Side-chain swaps in a minibinder against a nucleotidyltransferase domain-containing protein

Target, a nucleotidyltransferase domain-containing protein from Pseudomonadota: MIAEGQAIGEYLEHAAALQKSVSAKLRAGPPTLTQAEMDALRYEITDAVDDLRGERSAPELLAIGAMLYPRLAELALRGRGRWSGVGKWTPRLLAEEDHTLGDRFDTAFRALFAASQPGPVIALAESELTPHGGRLFEGDRRTAPPDWRA

Starting design, a 70-residue minibinder: SFFLDKDGNPHVIVRVVLNDNGRIIIIVIEIKITDDGKAEVVSVTDDDGDPVDPFLEDEITELAEEIFNS

Structure prediction before any mutation:
């Protein structure tokens, strides 16, 4: 590393400002999901859960579960005001938020992936949807209820 | 930290370490200063070089380019 005092000095103030801004953003947590964003996530999770209830082969359960795992974890973390993650960070963030939550995700998705048993994942998804209004059926649950009827 | 790439362009490495209630989150931001003096974000990763939340990555990229190009 060339230690040019002038070039390095000019960027040190910018680096410190960036560290401060990013730290503040991390501490604040993500923006609250809008109703539309929450409803889209609830719909995706509801749809995947309905697919798990059908008569499915083991490869189909694997495909459905692989799509569901990150979306359900996103609901769980964002619903608690926490940043979500990708890959290896997903189970880490779940466990750090609540060890019981992390254990339930691990147990449920192992039952699905290793034993083709979707029941625990279905129960977990329904439990995580409940604080946000539960399952979201197609389409017409994405809009605010009409309130202009007298 | 800093280094020069093979073309002589500076790279600034900014590490952000947050300990939030026993959660340790590390973000590593690499910023290249191009020949014309503009800052470009090369990557936003964890300490292993792996992806972070894409929404967070976008937010950090915007902040970094705003600050370094001001």
């Amino acid at each position: 590393m060339i230690a040019e005092g002038q070039a390095i000095g000019e960027y040190l103030e910018h680096a410190a400002a960036l560290q401060k801004s990013v730290s503040a953003k991390l501490r604040a947590g993500p923006p609250t999901l809008t109703q539309a964003e929450m409803d889209a996530l609830r719909y995706e999770i509801t749809d995947a859960v309905d697919d798990l209830r059908g008569e499915r082969s083991a490869p189909e359960l694997l495909a459905i579960g692989a799509m569901l795992y990150p979306r359900l974890a996103e609901l769980a973390l964002r619903g608690r005001g926490r940043w979500s993650g990708v890959g290896k960070w997903t189970p880490r963030l779940l466990a750090e938020e609540d060890h019981t939550l992390g254990d339930r995700f691990d147990t449920a998705f192992r039952a699905l992936f290793a034993a083709s048993q979707p029941g625990p994942v279905i129960a977990l998804a329904e439990s995580e949807l409940t604080p946000h209004g539960g399952r979201l059926f197609e389409g017409d649950r994405r809009t605010a209820p009409p309130d202009w009827r007298a | 930290s800093f280094f020069l790439d093979k073309d002589g362009n500076p790279h600034v490495i900014v590490r952000v370490v947050l300990n939030d209630n026993g959660r340790i989150i590390i973000i590593v931001i690499e910023i290249k200063i191009t020949d014309d003096g503009k800052a470009e974000v090369v990557s936003v990763t964890d300490d292993d070089g792996d992806p972070v939340d894409p929404f967070l990555e976008d937010e950090i990229t915007e902040l970094a380019e705003e600050i370094f190009n001001s």

The site was largely helical. It ran along the target from Ile8 to Arg27 and on to Pro31, with a second patch spanning the Arg82 to Val86 loop and the helix carrying Lys88, Trp89 and Glu96. The binder met it with a sheet, a helix and an aspartate-rich loop. All structures here were modeled, and the effects on binding are computed estimates that no experiment has tested.

The first candidate, I25M, was a better predicted binder than the starting design. On the binder's third strand, Ile25 had only grazed target Leu26, whereas Met25 packed against both Leu26 and Trp83. A side chain unbranched near the backbone probably fitted this hydrophobic patch more easily. Nearby, binder Ile26 and Ile27 reached target Trp89 and Leu26 respectively, and the backbone of binder Ile24 hydrogen-bonded to target Glu96. This design became the current lead.

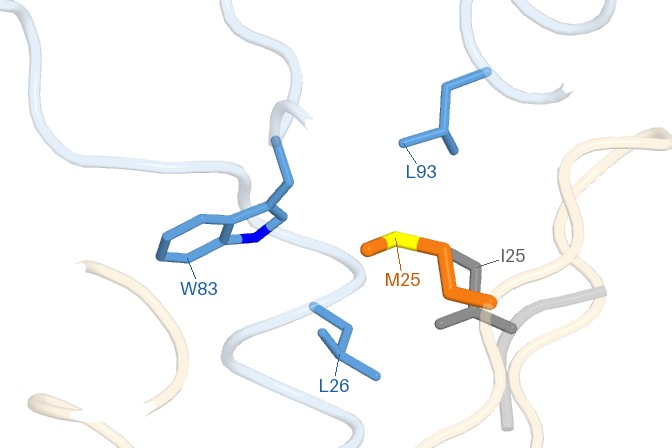
I25M beside target Leu26, Trp83 and Leu93, with the old side chain gray, the new one orange and target residues blue. Here and below, any dashes link polar atoms that lie close in one sampled model; a bond that most other predictions lack is treated as absent in the text.

R23L+D53M left predicted binding about level with the current lead. On the third strand, Leu23 kept Arg23's packing on target Glu96 while removing a positive charge near target Arg82. In the loop, Met53 traded Asp53's hydrogen bond to target Ser84 for packing on Leu26, Trp83 and Leu93. Binder Met25, however, shifted from target Leu26 and Trp83 to Trp89, so the two methionines may have competed for one patch. Neither swap was kept.

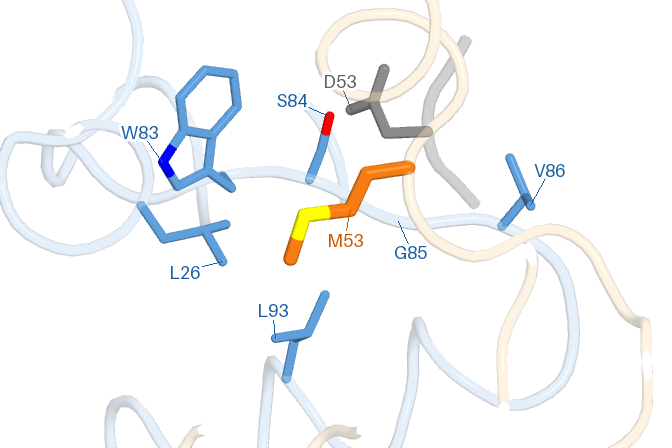
D53M with target Leu26, Trp83, Ser84, Gly85, Val86 and Leu93.

V52I+E59I gave a better predicted binder. Binder loop residue 52 only brushed target Val86, whether valine or isoleucine. In the binder's helix, Ile59 gave up Glu59's salt bridge to target Lys25 but still packed on that lysine and also reached Trp83. A lysine's hydrocarbon stem can be a good nonpolar partner, and covering it along with the tryptophan may have outweighed the lost charge pair. The swaps were not tested apart, and both entered the current lead.

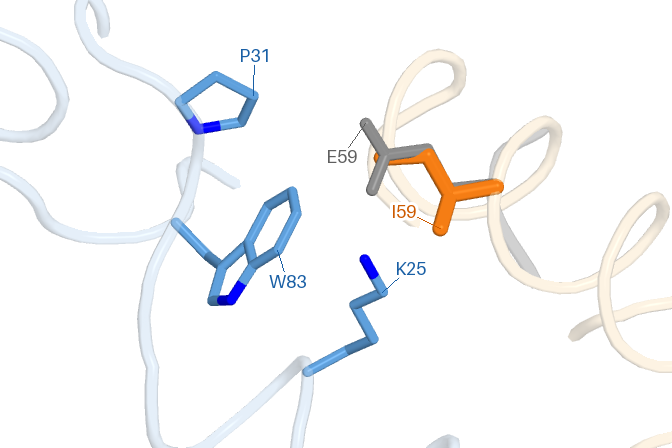
E59I with target Lys25, Pro31 and Trp83.

With D46M+I60K, the design became a far poorer predicted binder. Asp46, on the binder's fourth strand, had formed a salt bridge with target Lys88 and a hydrogen bond with Trp89, while Ile60 in the binder's helix had rested on target Val22. The new complex could not be modeled reliably, so its contacts could not be read. Placing a charge against a valine was a plausible cost, but this pair alone could not assign blame. It was discarded.

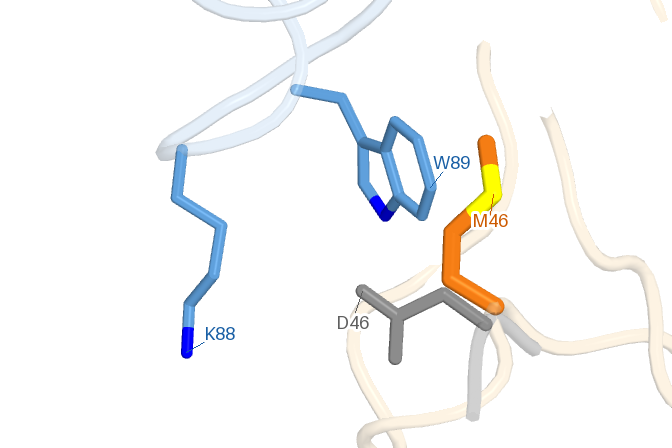
D46M with target Lys88 and Trp89.

L18T+I29L was a poorer predicted binder and was dropped. On the binder's second strand, Leu18 had spanned target Leu26 and Arg27, but the shorter Thr18 reached only Leu26. The backbone hydrogen bond to target Gln19 also moved from binder Arg15 to Val17, suggesting that the strand had shifted. On the third strand, binder Leu29 packed on target Leu18 just as Ile29 had. Lost reach at position 18 seemed the likelier cause, though it was not isolated.

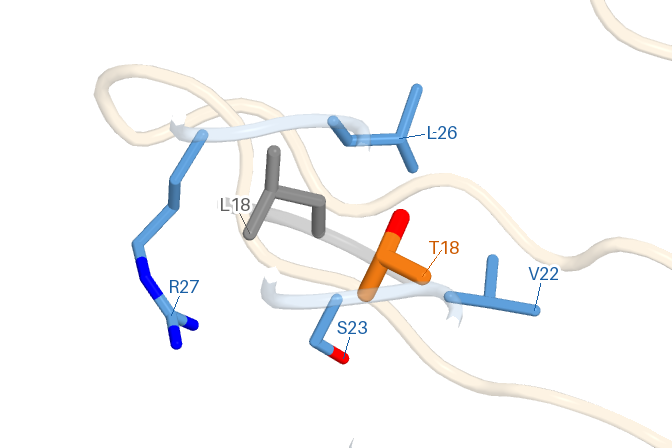
L18T with target Val22, Ser23, Leu26 and Arg27.

P51I+I60L+F68Q produced a far poorer predicted binder. Near the end of the binder's helix, Phe68 had covered target His14, Ala15 and Leu18. Gln68 hydrogen-bonded to His14 and touched Tyr11 but abandoned Ala15 and Leu18, probably a bad trade on so nonpolar a surface. Binder Leu60 kept target Val22 and added Lys25, while loop residue 51 stayed at the fringe of target Val86 and Trp89. Position 60 had now changed in both large declines, so the shape of its isoleucine might also matter. None of these swaps was kept.

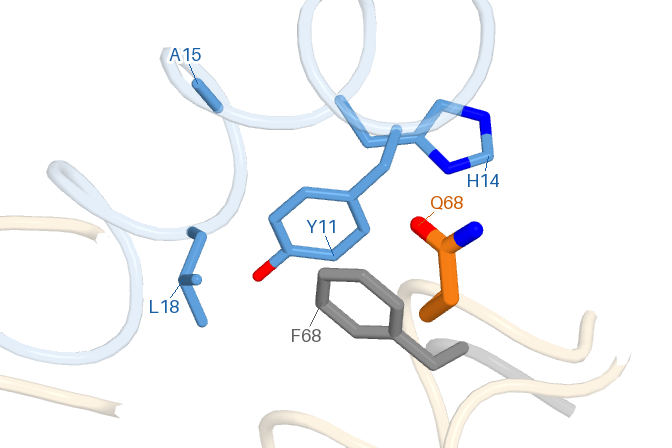
F68Q with target Tyr11, His14, Ala15 and Leu18.

L18H+R23L+F55L made a better predicted binder. The clearest change was at binder position 23, where arginine had paired with target Glu97 but sat close to the like-charged Arg82. Leu23 instead nestled against target Trp89, Arg92, Leu93 and Glu96. Binder His18 preserved the reach to target Leu26 and Arg27, and Leu55 in the binder's helix held target Pro31 and Trp83 as phenylalanine had. Binder Met25 moved from target Leu26 to Trp89. Because R23L had brought no gain alongside D53M, any benefit from it probably depended on its surroundings. All three swaps joined the current lead.

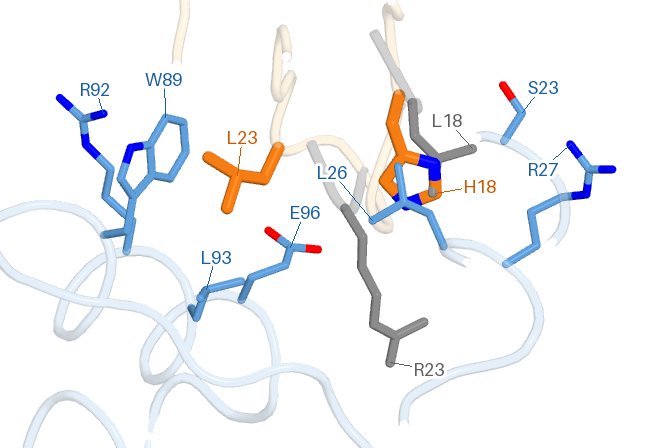
R23L and L18H with target Ser23, Leu26, Arg27, Trp89, Arg92, Leu93 and Glu96.

Predicted binding hardly moved with D20N+L23N+P54I. Binder Asn23 retained only target Glu96 from leucine's patch. On the second strand, Asn20 exchanged Asp20's salt bridge with target Arg82 for a hydrogen bond to Glu96, and Ile54 in the helix made no lasting contact where proline had skimmed target Val86. Binder Ile52 gained a backbone hydrogen bond to that valine and packing on Trp89, which may have offset the losses. Leucine at 23 was thus not indispensable, and the current lead stood.

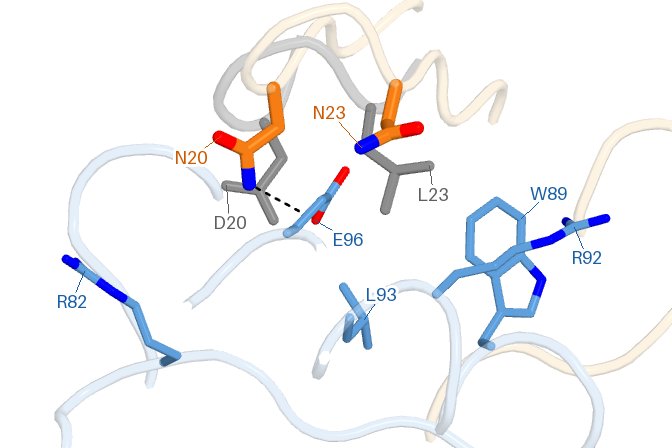
L23N and D20N with target Arg82, Trp89, Arg92, Leu93 and Glu96.

I24L+D46M was neither a better nor a poorer predicted binder, and was set aside. Binder residue 24 remained marginal to target Trp89. Met46 still packed on that tryptophan but lost aspartate's hydrogen bond to it and the salt bridge to target Lys88. Binder Asp50 took up a hydrogen bond to Trp89, perhaps compensating. This tolerance pointed to I60K as the main problem in D46M+I60K, although the lead had changed in between.

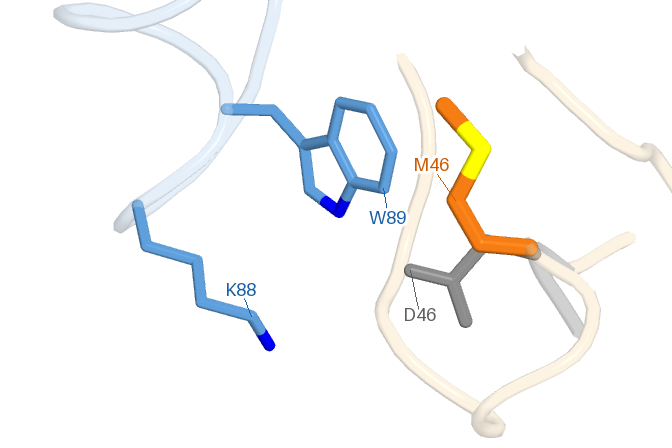
D46M with target Lys88 and Trp89.

I24Y made no appreciable difference to predicted binding. Like isoleucine, tyrosine at this third-strand position scarcely met target Trp89, so the ring apparently found nothing useful to cover. Binder Leu55 lost touch with target Pro31, and the swap was not adopted.

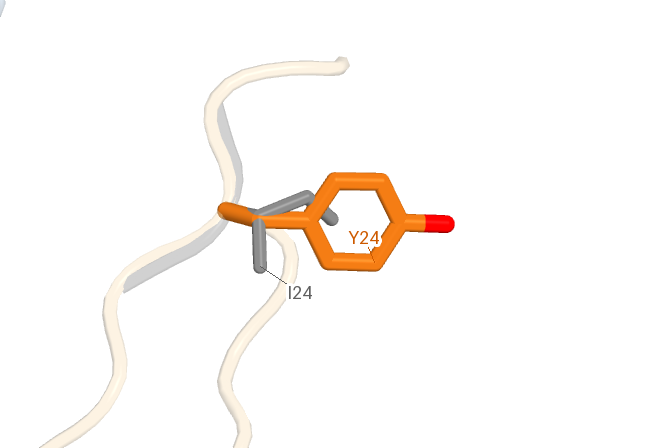
I24Y, with no target residue close enough to be drawn.

I67M gave a comparable predicted binder and was not retained. Late in the binder's helix, Met67 kept isoleucine's packing on target Ala17 and Leu18, and met His14 through a backbone hydrogen bond instead of packing. Neighboring binder Phe68 moved from target Leu18 toward Tyr11. Either hydrophobic side chain seemed adequate here.

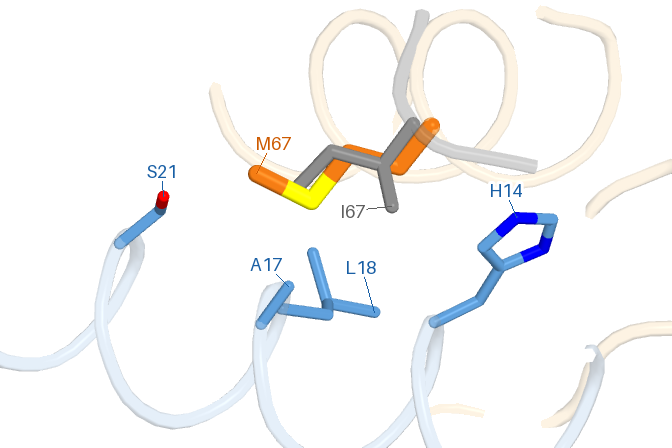
I67M with target His14, Ala17, Leu18 and Ser21.

After R15Y, predicted binding was essentially unchanged. This second-strand binder residue hydrogen-bonded to target Gln19 through its backbone, which tyrosine could do as well as arginine. Binder His18 lost contact with target Arg27 at no evident cost. The current lead kept its arginine.

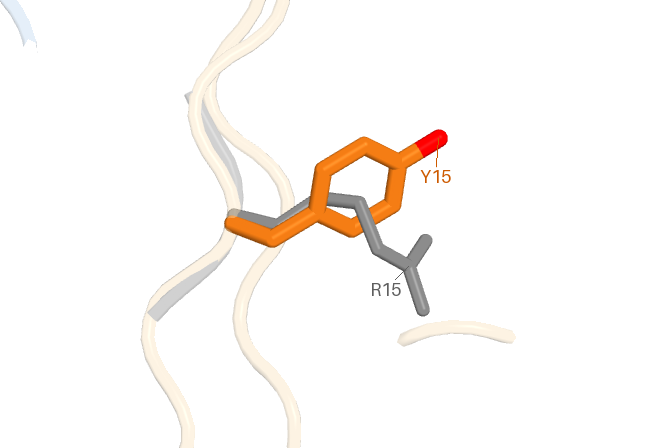
R15Y, with no target residue near enough to appear.

I24V also matched the current lead as a predicted binder, without replacing it. Binder Val24 stayed on the margin of target Trp89, and binder Asp20 came near the like-charged target Glu96 without apparent penalty. With leucine, tyrosine and valine all tolerated, the side chain at 24 seemed to contribute little.

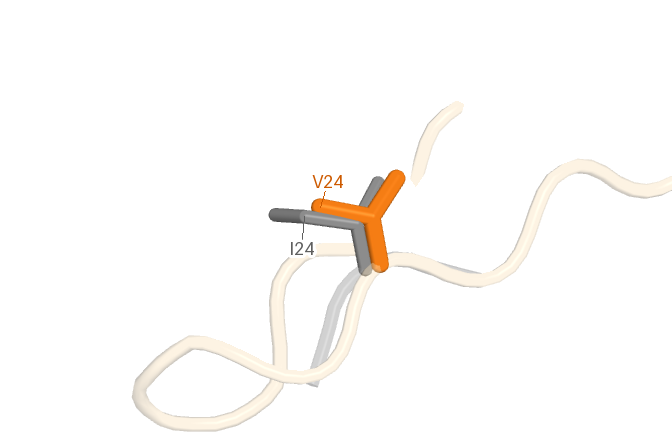
I24V, with no target residue within drawing distance.

I27L+I31M yielded a similar predicted binder and was passed over. Both positions lay on the binder's third strand. Ile27 had packed on target Leu26, whereas Leu27 only grazed Val22 and Leu26, and residue 31 remained barely within reach of target Leu18. The slightly looser packing was apparently affordable.

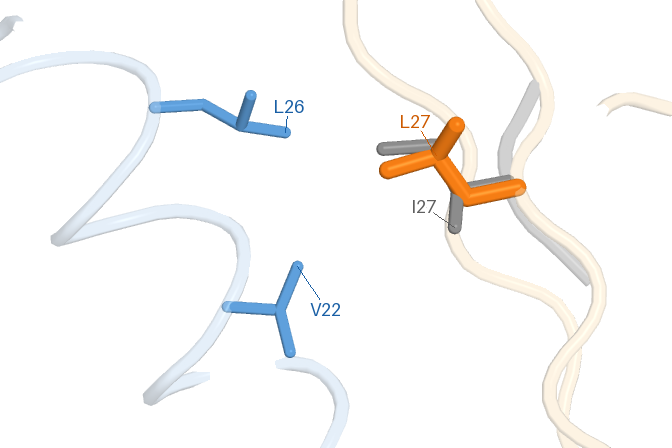
I27L with target Val22 and Leu26.

M25L neither raised nor lowered predicted binding to any clear degree. Binder Leu25 packed on target Trp89 just as methionine did in the current lead, so the sulfur seemed unnecessary. Both residues lack isoleucine's branch next to the backbone, which may explain why either served. Met25 stayed.

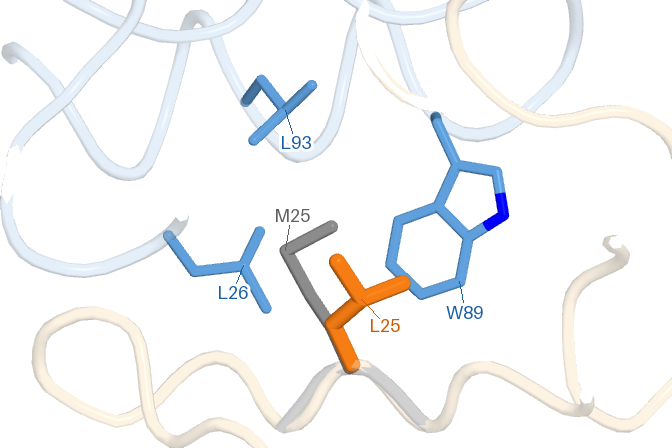
M25L with target Leu26, Trp89 and Leu93.

With I33V, the predicted binder was about as good as before. On the binder's third strand, valine still packed on target Tyr11, suggesting that isoleucine's extra carbon was not needed. The swap was not carried forward.

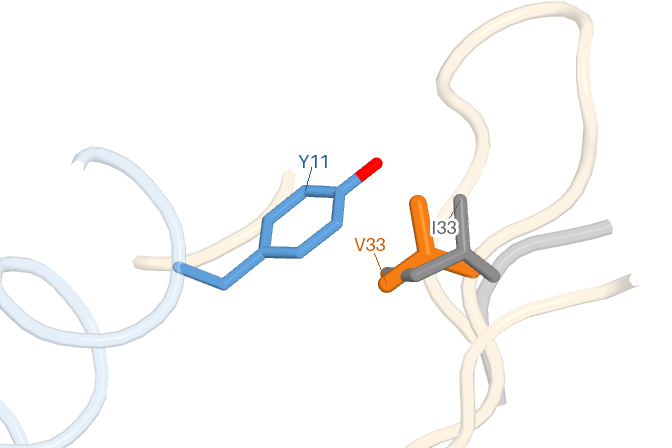
I33V with target Tyr11.

A64G left the prediction much the same. Ala64 in the binder's helix had packed on target Leu18, which glycine hardly touched. That leucine was also covered by binder Val14, Ile29, Ile67 and Phe68, perhaps making the methyl group dispensable. The current lead was retained.

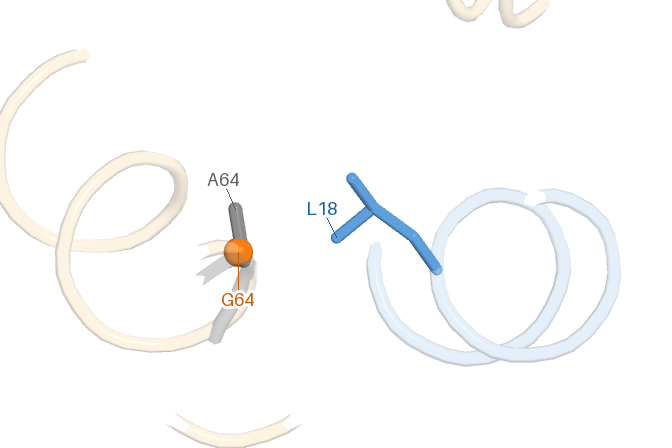
A64G with target Leu18.

The best design overall carried L18H+R23L+I25M+V52I+F55L+E59I. It was a far better predicted binder than the start, with a confidently modeled interface.

Final design: SFFLDKDGNPHVIVRVVHNDNGLIMIIVIEIKITDDGKAEVVSVTDDDGDPIDPLLEDIITELAEEIFNS

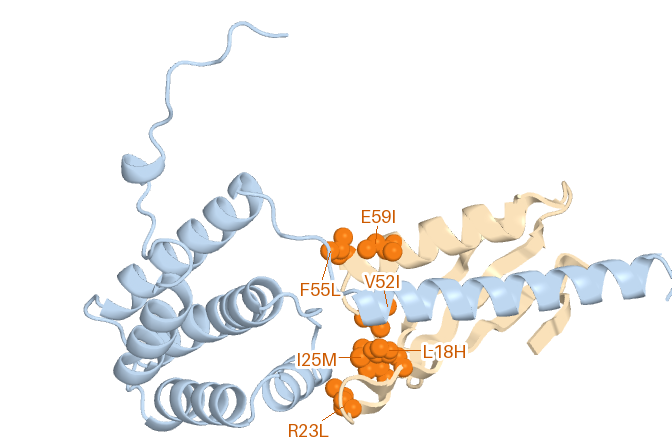
The final complex, with the target pale blue, the binder pale orange and side chains that differ from the start shown as orange spheres.

The predictions favored broad nonpolar coverage of this target. Along its helix from Tyr11 to Arg27, that meant hydrophobic binder residues at 14, 16, 29, 63 and 67, phenylalanine at 68 over target Ala15 and Leu18, and isoleucine at 60 against target Val22. Binder position 18 did well with leucine or histidine, both long enough to reach target Arg27. Around target Lys25, Pro31 and Trp83, the favored design used aliphatic residues at binder 55, 56 and 59. Near target Trp89, methionine or leucine suited binder position 25, and leucine at 23 packed well, though asparagine was tolerated in combination.

Binder Asp46, Asp48 and Asp50 complemented target Lys88, but Asp46 appeared replaceable, and binder positions 15, 24, 33 and 64 accepted the swaps tried without gain. The predictions argued against replacing binder Ile60, especially with a charge, putting a polar residue at 68, or shortening 18 to threonine. Each of those cautions came from combined swaps, so none was established alone.